# Substitutions in a minibinder against an Agromyces DUF5082 protein

The target was the DUF5082 domain-containing protein from Agromyces.

Target sequence: MPPAPTFAPAPADQLAPELLGLDQRIEAVRATAAQTRALLDELPALQHSLPLVGCASWRSAAAEHYEARLEELVSRVGLARSALEQAELELNATLIRLERERDEALAQLVAAPGSGSGPGPGPAPGALGGPTAWGWR

Starting minibinder: NRLYRRLARRVANLEAANQRRARAFRAAGMSEDLEALVRLVGESTDLLDGVLPTYKAVLDMEDEATGRPR

Structure prediction before any mutation:
């Protein structure tokens, strides 16, 4: 039975807070990007929900007011879409950067003297003891 | 209408999530570059939030012109 909590602790009380912080940042950025994409995906339905113009039979003043509001709406949607697309690009670029930083921190943890985590994705490899680990070495 | 309400809710939810992330980042001592990213998302969401009143106004004008009362 594994008496330790499933694995040897990372040597780094020095690196573990950094990795935890990076994981939290990565998760937050990924969630925000998904929410931003969900908003972007709803914008075409907004554009399709409004007929362009069918107000030729309206009184002239009402038609002008409606056309002005519709033109404003088209402009505001365009600005909002462009800004959200830019935000999504920045979120994705940040996500790539953070994942690279996490990989680097993990590599430093593996290389640290006395590291108990071992290389790669393995959970507590010390629990296997080596000679009984048929599937990997 | 349903699309308007859904968009308004999604905008509000994203803004609330951003505020929570900003507090968590400051509490964890995270870098200011992530706070700038949260602010960029907030500004972009503010632009979309500004769309909602105009969208509502257009829908109301259409309802008045077509006789669809509130």
């Amino acid at each position: 039975m594994p008496p330790a909590p499933t694995f040897a602790p990372a040597p780094a009380d020095q690196l573990a807070p950094e990795l935890l912080g990076l994981d939290q940042r990565i998760e937050a950025v990924r969630a925000t990007a998904a929410q931003t994409r969900a908003l972007l995906d709803e914008l075409p339905a907004l554009q399709h929900s409004l007929p362009l113009v069918g107000c030729a039979s309206w009184r002239s003043a009402a038609a002008e007011h409606y056309e002005a509001r519709l033109e404003e709406l088209v402009s505001r949607v365009g600005l909002a879409r462009s800004a959200l697309e830019q935000a999504e690009l920045e979120l994705n670029a940040t996500l790539i950067r953070l994942e690279r930083e996490r990989d680097e921190a993990l590599a430093q943890l593996v290389a640290a003297p006395g590291s108990g985590s071992g290389p790669g994705p393995g959970p507590a490899p010390g629990a296997l003891g080596g000679p009984t680990a048929w599937g990997w070495r | 209408n349903r699309l308007y309400r859904r968009l308004a809710r999604r905008v509000a939810n994203l803004e609330a999530a951003n505020q929570r992330r900003a507090r968590a980042f400051r509490a964890a001592g995270m870098s200011e570059d992530l706070e700038a990213l949260v602010r960029l998302v907030g500004e972009s969401t503010d632009l979309l939030d500004g769309v909602l009143p105009t969208y509502k106004a257009v829908l109301d004008m259409e309802d008045e012109a077509t006789g669809r009362p509130r």

All structures were computed, so every effect on binding is a prediction rather than a measurement.

## Round 1: S to T at position 44

Changing the binder's S to T at position 44 raised predicted affinity. Both side chains lay against target A83 and L84 and hydrogen-bonded to the A83 backbone. Threonine keeps the hydroxyl and adds a methyl group, which probably fitted this nonpolar patch more snugly. Binder T54 also settled against target R76. This design became the template, the base for further substitutions.

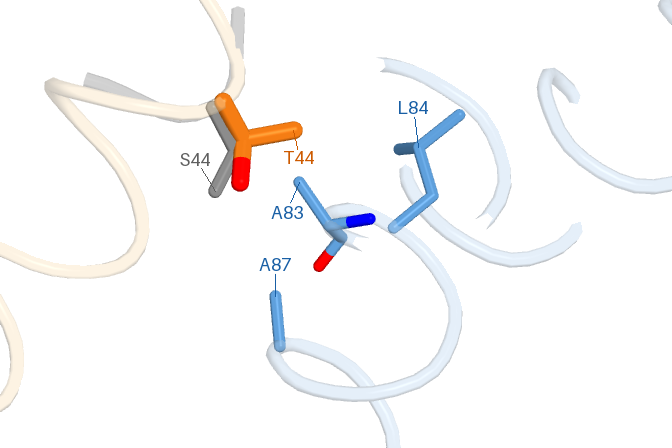
S to T at position 44 beside target A83, L84 and A87, with the old side chain gray, the new one orange and target residues blue. In every panel, a dashed line is a polar contact in that particular model; only those that persist from model to model count as bonds in the text.

## Round 2: Y to F at position 55

Y to F at position 55 gave a poorer predicted binder, so the template kept its tyrosine. Either ring rested on target L46 and L73, and the deleted hydroxyl had shown no hydrogen bond to the target. The contacts did not explain the loss.

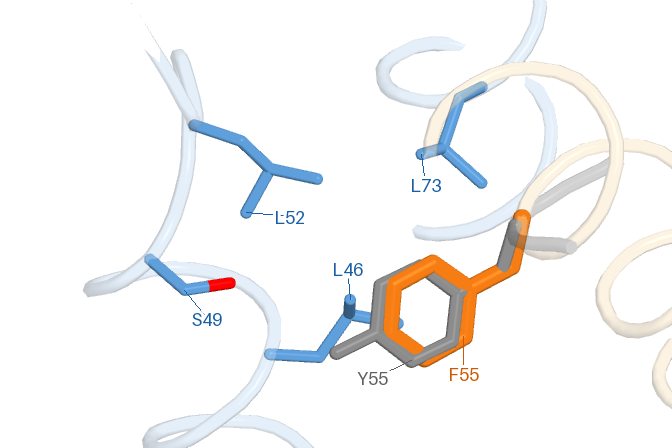
Y to F at position 55, with target L46, S49, L52 and L73.

## Round 3: F to Q at position 25 and T to V at position 54

With F to Q at position 25 and T to V at position 54, the modelled interaction got stronger, and both entered the template. Binder F25 had touched target R25, V29, T94 and L98, whereas glutamine found no lasting partner. Target R25 now formed a hydrogen bond with binder S31 and a salt bridge with binder D33, so removing the ring may have freed it for polar pairing.

Binder V54 kept threonine's contacts with target E72, L73 and R76 but lost the hydrogen bond to R76. This round alone could not divide the credit between the substitutions.

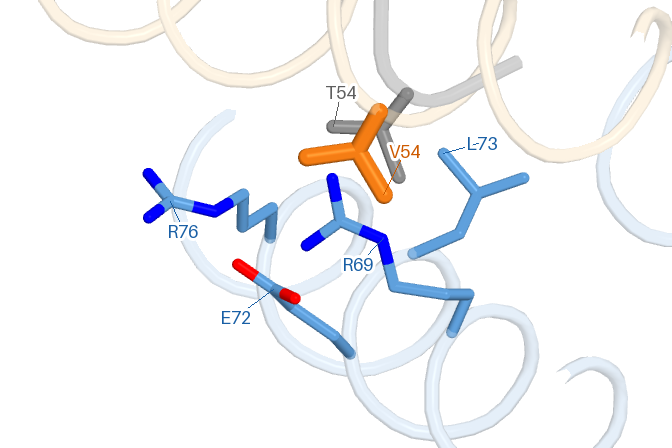
T to V at position 54 among target R69, E72, L73 and R76.

## Round 4: R to M at position 21

Computed binding went up with R to M at position 21. In the template, the arginine had leaned only on target A28, while methionine reached A28, V29, T32 and L91. A flexible, uncharged side chain plausibly suited this largely hydrophobic patch between target helices. The backbone of binder A17 also gained a hydrogen bond to target T32, although binder S31 let go of target R25. M21 was carried forward.

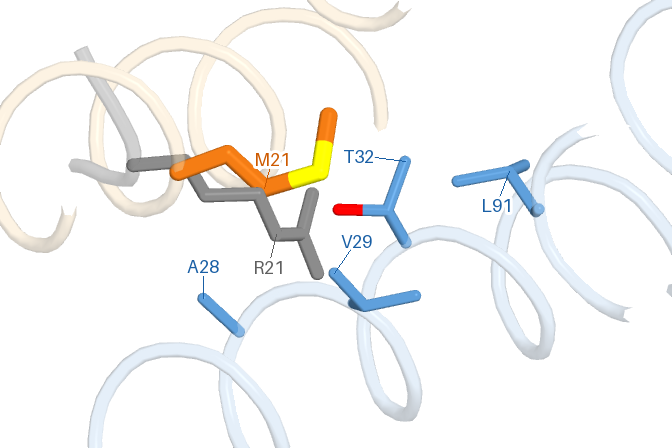
R to M at position 21 near target A28, V29, T32 and L91, with the old binder superimposed on the new pose.

## Round 5: A to Y at position 65

A to Y at position 65 left predicted affinity about where it was. Alanine already touched target W58, and the much larger ring found no additional partner, which may be why the bulk added nothing. The template kept A65.

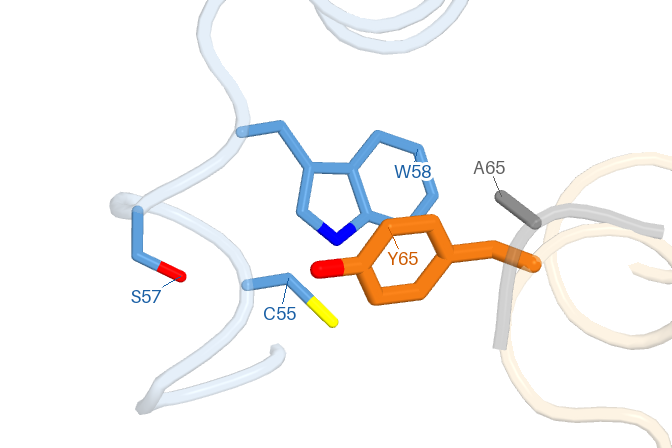
A to Y at position 65 beside target C55, S57 and W58.

## Round 6: R to A at position 10

Computed binding held steady after R to A at position 10, which was not adopted. Alanine still met target L39 but gave up arginine's contact with A38 and its salt bridge to E42. Elsewhere, binder R20 picked up target E27. The bridge seemed dispensable, as ion pairs exposed to water often are.

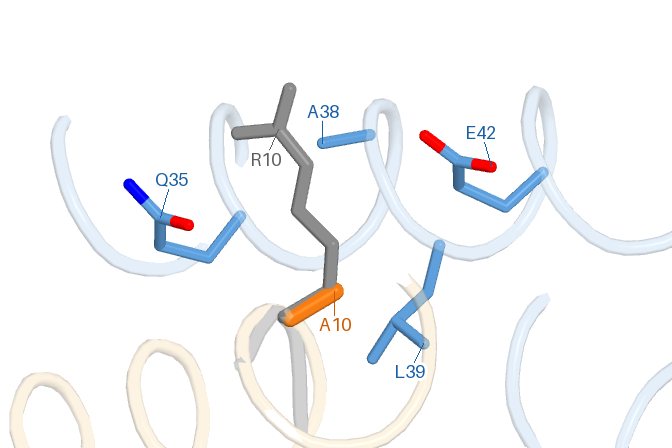
R to A at position 10, with target Q35, A38, L39 and E42.

## Round 7: N to S at position 13

N to S at position 13 was expected neither to help nor to hurt. Both small polar residues lay against target Q35, and the surrounding contacts were undisturbed. N13 stayed in the template.

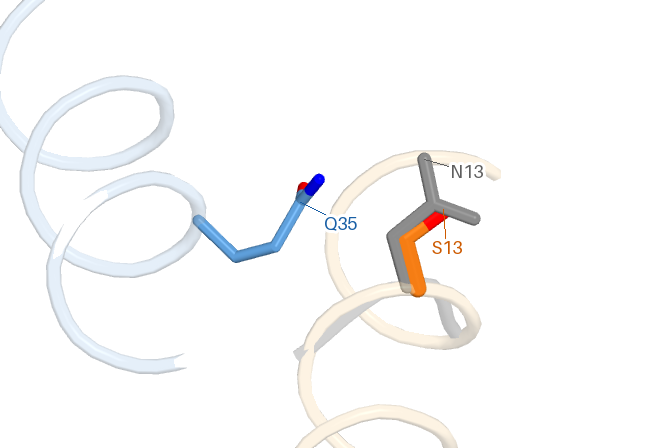
N to S at position 13 next to target Q35.

## Round 8: Y to F at position 55

Tried on the current template, Y to F at position 55 made a comparable predicted binder and was not retained. The ring again sat on target L46 and L73. The penalty in round 2 therefore seemed to depend on the rest of the design, though phenylalanine offered no advantage in either setting.

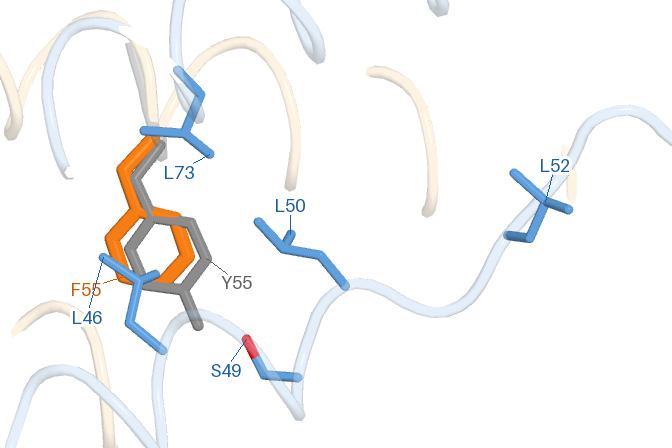
Y to F at position 55 among target L46, S49, L50, L52 and L73.

## Round 9: R to A at position 20 and P to E at position 53

Pairing R to A at position 20 with P to E at position 53 made little difference to the modelled interaction. Binder R20 had only grazed target A28 and A31, and binder P53 had brushed target R69. Their replacements were no more engaged, suggesting that both positions were peripheral. Target R25 traded its salt bridge with binder D33 for a hydrogen bond with binder S31. Neither substitution was kept.

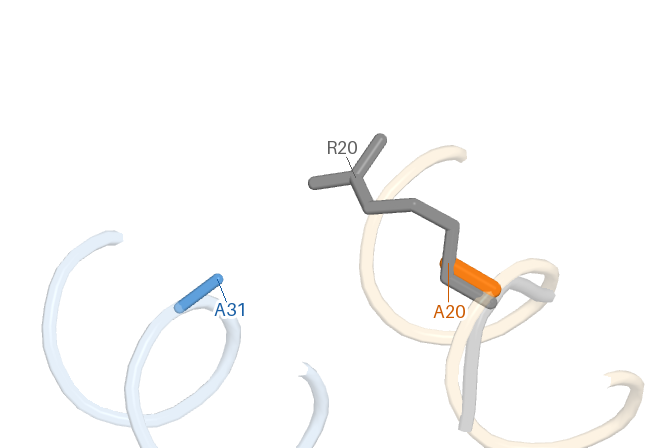
R to A at position 20 near target A31.

## Round 10: M to F at position 30 and L to M at position 48

Predicted affinity was essentially unchanged by M to F at position 30 together with L to M at position 48. In the binder's loop, phenylalanine lost methionine's contact with target R25. Binder M48 kept leucine's partners, target A80 and L84, and extended to L39 and L43. A gain may have offset a loss, or neither may have mattered. The template stood.

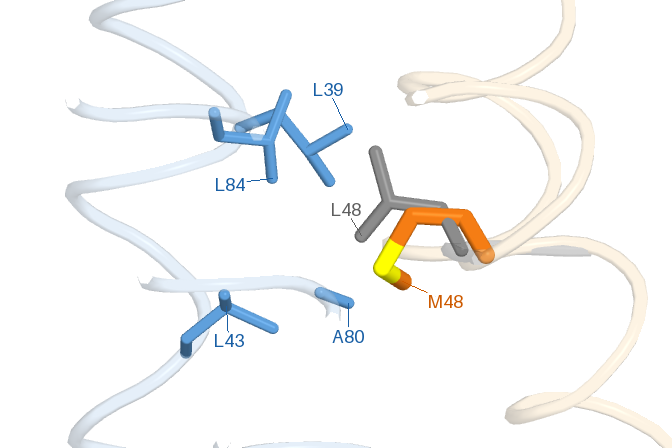
L to M at position 48, with target L39, L43, A80 and L84.

## Round 11: D to E at position 33

D to E at position 33 produced a similar predicted binder and was set aside. Aspartate had formed salt bridges with target R25 and R97, while the longer glutamate paired only with R97. As in round 9, the link to target R25 appeared expendable.

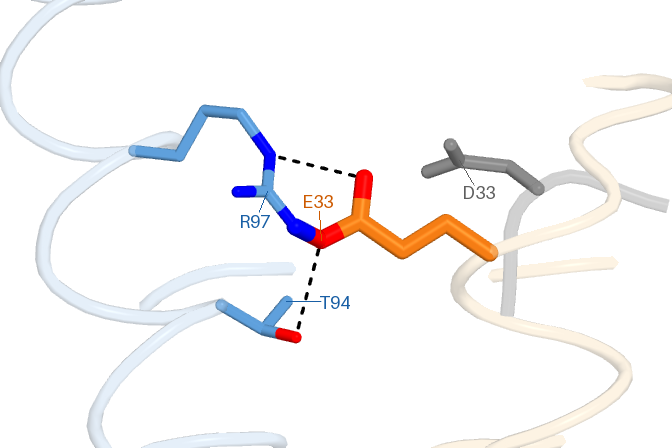
D to E at position 33 near target T94 and R97, with the old binder superimposed on the new pose.

## Round 12: R to Q at position 20

With R to Q at position 20, computed binding stayed level. Glutamine rested on target A28, which arginine had only skimmed. Meanwhile binder D33 lost its bridge to target R25, and binder L34 slipped off target V29. The rearrangement brought no evident net benefit, and R20 remained.

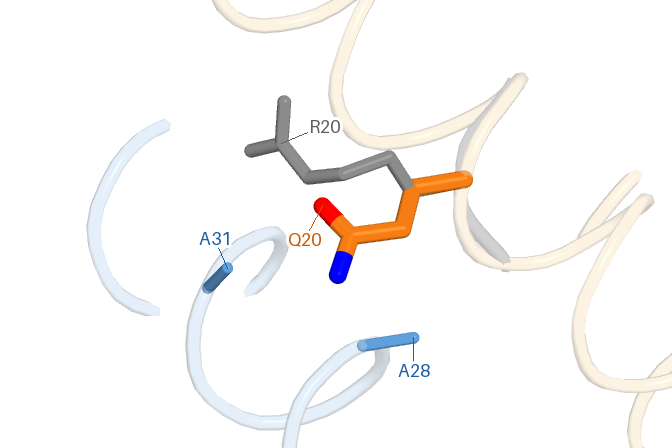
R to Q at position 20 beside target A28 and A31.

## Round 13: R to E at position 10 and L to Q at position 48

After R to E at position 10 and L to Q at position 48, predicted affinity fell sharply, and both were discarded. The binder could no longer be placed reliably on the target, so any explanation rested on the old contacts.

Binder R10 had paired with target E42, which a glutamate would tend to repel. Binder L48 had covered target A80 and L84, where glutamine would bring a polar amide into nonpolar surroundings. Round 6 argued against loss of the salt bridge alone as the cause, but repulsion, polar burial or both could have been responsible.

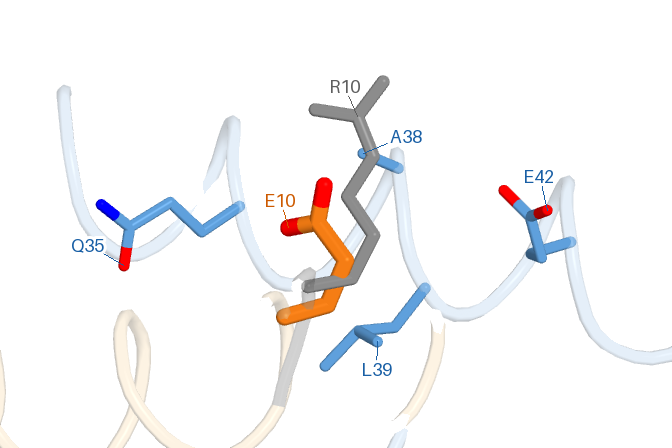
R to E at position 10, with target Q35, A38, L39 and E42.

## Round 14: L to F at position 14 and V to A at position 41

The combination of L to F at position 14 and V to A at position 41 left the modelled interaction about as strong as before. Phenylalanine added target T36 and L84 to leucine's contacts with Q35 and L39. Alanine gave up valine's hold on target T32 and L91. Extra bulk on one binder helix may have compensated for less on the other. The template kept L14 and V41.

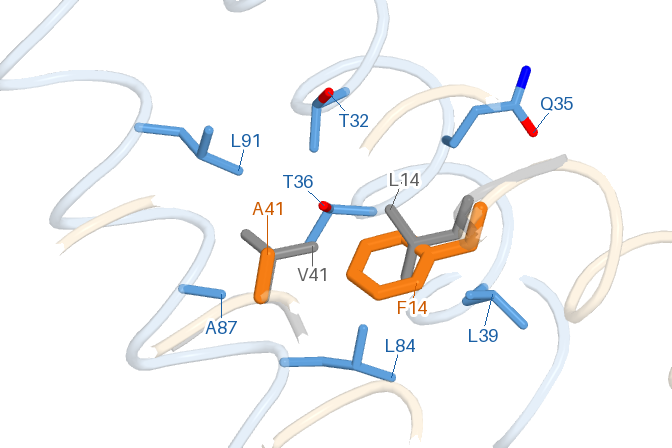
L to F at position 14 and V to A at position 41 among target T32, Q35, T36, L39, L84 and L91.

## Round 15: L to Y at position 7 and L to I at position 47

L to Y at position 7, made alongside L to I at position 47, had no appreciable effect on computed binding. Tyrosine lay against target L39, L43 and L46, which leucine had only brushed, and isoleucine touched target L79 as well as A80. However, binder L3, L40 and L48 lost contact with target L46, Q86 and A80, respectively. Packing seemed merely redistributed, and neither substitution went forward.

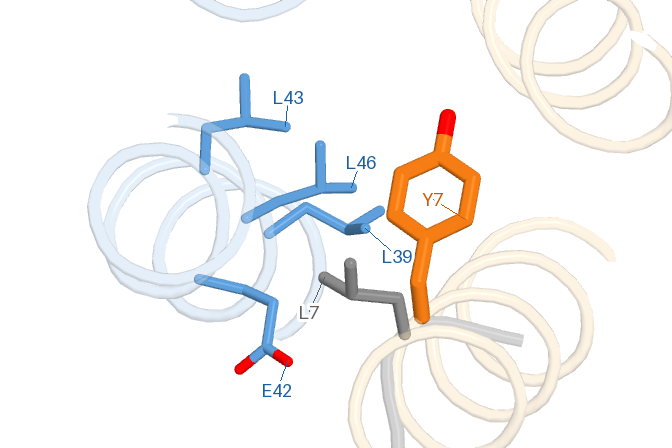
L to Y at position 7 beside target L39, E42, L43 and L46.

## Round 16: R to V at position 10

R to V at position 10 was neutral for predicted affinity and was not taken up. Valine preserved the contacts with target A38 and L39 without the salt bridge to E42, while binder L7 and V11 came against target E42 and L39, respectively. Again, the positive charge looked optional.

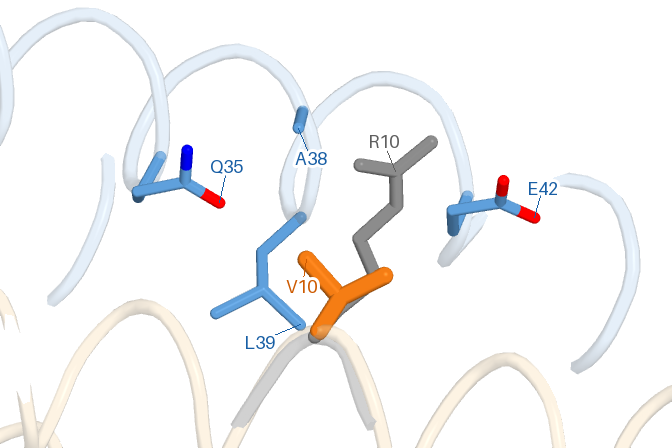
R to V at position 10 near target Q35, A38, L39 and E42.

## Round 17: L to I at position 34

The modelled interaction was much the same with L to I at position 34. Isoleucine stayed on target R25 but lost V29, which binder L37 picked up, perhaps making good the difference. The template retained L34.

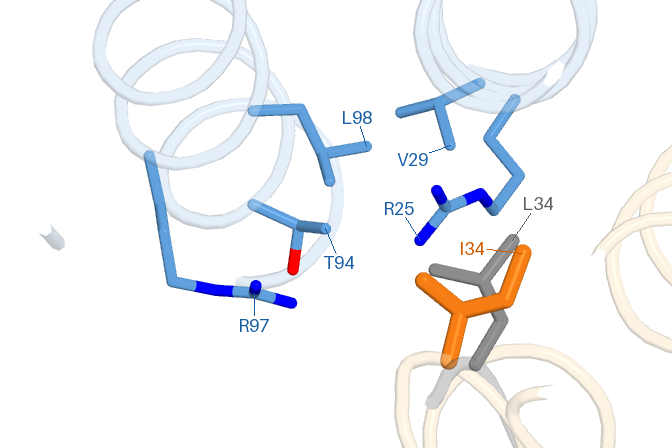
L to I at position 34 among target R25, V29, T94, R97 and L98.

## Round 18: R to L at position 10

R to L at position 10 yielded a predicted binder on a par with the template, which kept R10. Leucine touched target A38, L39 and E42 with no ion pair. Alanine, valine and leucine had now all been tolerated, suggesting that this site was undemanding about size.

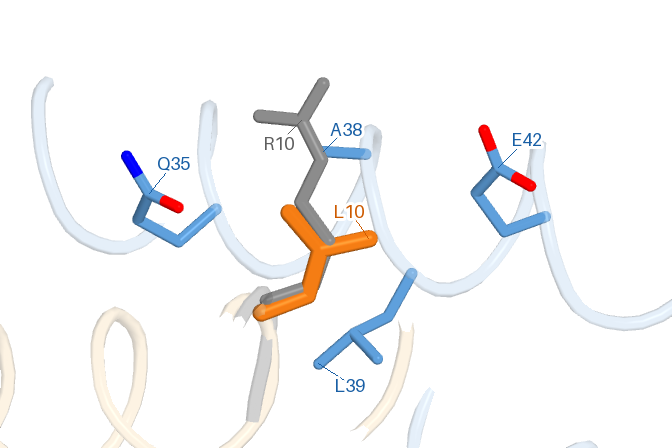
R to L at position 10 beside target Q35, A38, L39 and E42.

## Round 19: V to T at position 54

Reverting V to T at position 54 scarcely moved computed binding, and V54 stayed. Threonine kept the contacts with target E72, L73 and R76 and restored the hydrogen bond to R76, to no apparent advantage. This pointed to F to Q at position 25 as the likelier source of the gain in round 3, although the template had since acquired M21.

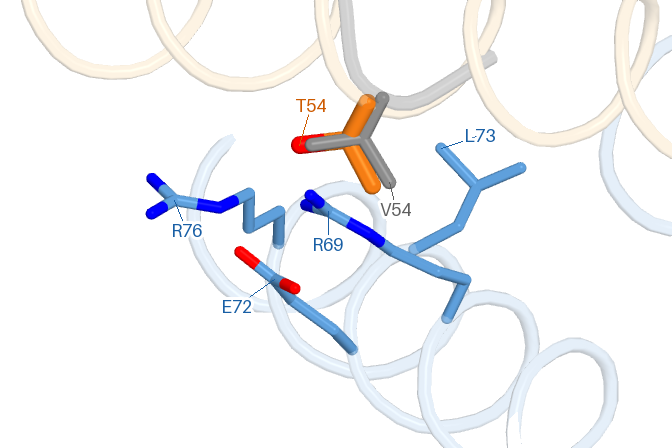
V to T at position 54, with target R69, E72, L73 and R76.

## The final design and what the predictions favored

The best design was the template from round 4, carrying S to T at position 44, F to Q at position 25, T to V at position 54 and R to M at position 21. It was a far better predicted binder than the start, with a confidently modelled interface.

Final sequence: NRLYRRLARRVANLEAANQRMARAQRAAGMSEDLEALVRLVGETTDLLDGVLPVYKAVLDMEDEATGRPR

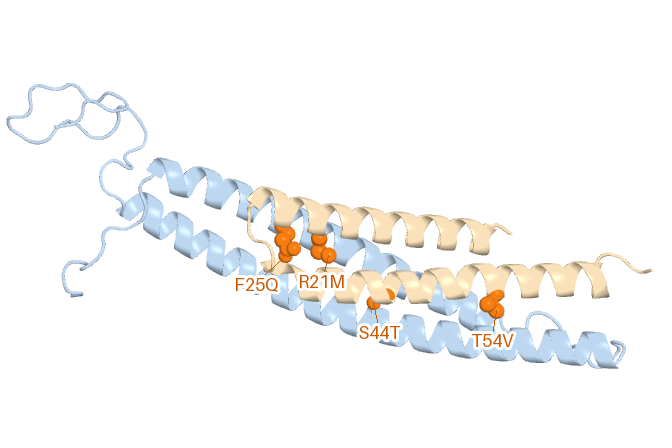
The final complex, with the target pale blue, the binder pale orange and side chains that differ from the start as orange spheres.

The predictions favored a long, mostly hydrophobic face spread over both binder helices. On the first, L3, L14 and M21 met target L46, L39 and V29, respectively. On the second, L37, L40 and V41 covered the region around target A87 and L91, and binder L47 and L48 sat by target A80. Binder V51, V54, Y55, V58 and M61 continued along the target helix from V77 back to H65. Many of these positions were never varied, so their importance was inferred from contacts.

The clearest preferences in the binder were for a flexible hydrophobic methionine at position 21 and threonine over serine at 44. Glutamine probably suited position 25 better than phenylalanine, position 54 accepted valine or threonine, and tyrosine was the safer ring at 55.

Binder R6 and R10 paired with target E42, binder D33 with target R25 and R97, and binder E62 with target Y66. Yet the bridges from binder R10 to target E42 and from binder D33 to target R25 could each be lost at little predicted cost. Extra bulk at position 65 gained nothing. The thing to avoid, on these predictions, was an acidic residue at position 10 combined with a polar one at 48. They favored a positive or nonpolar side chain facing target E42, and a hydrophobic one over target A80 and L84.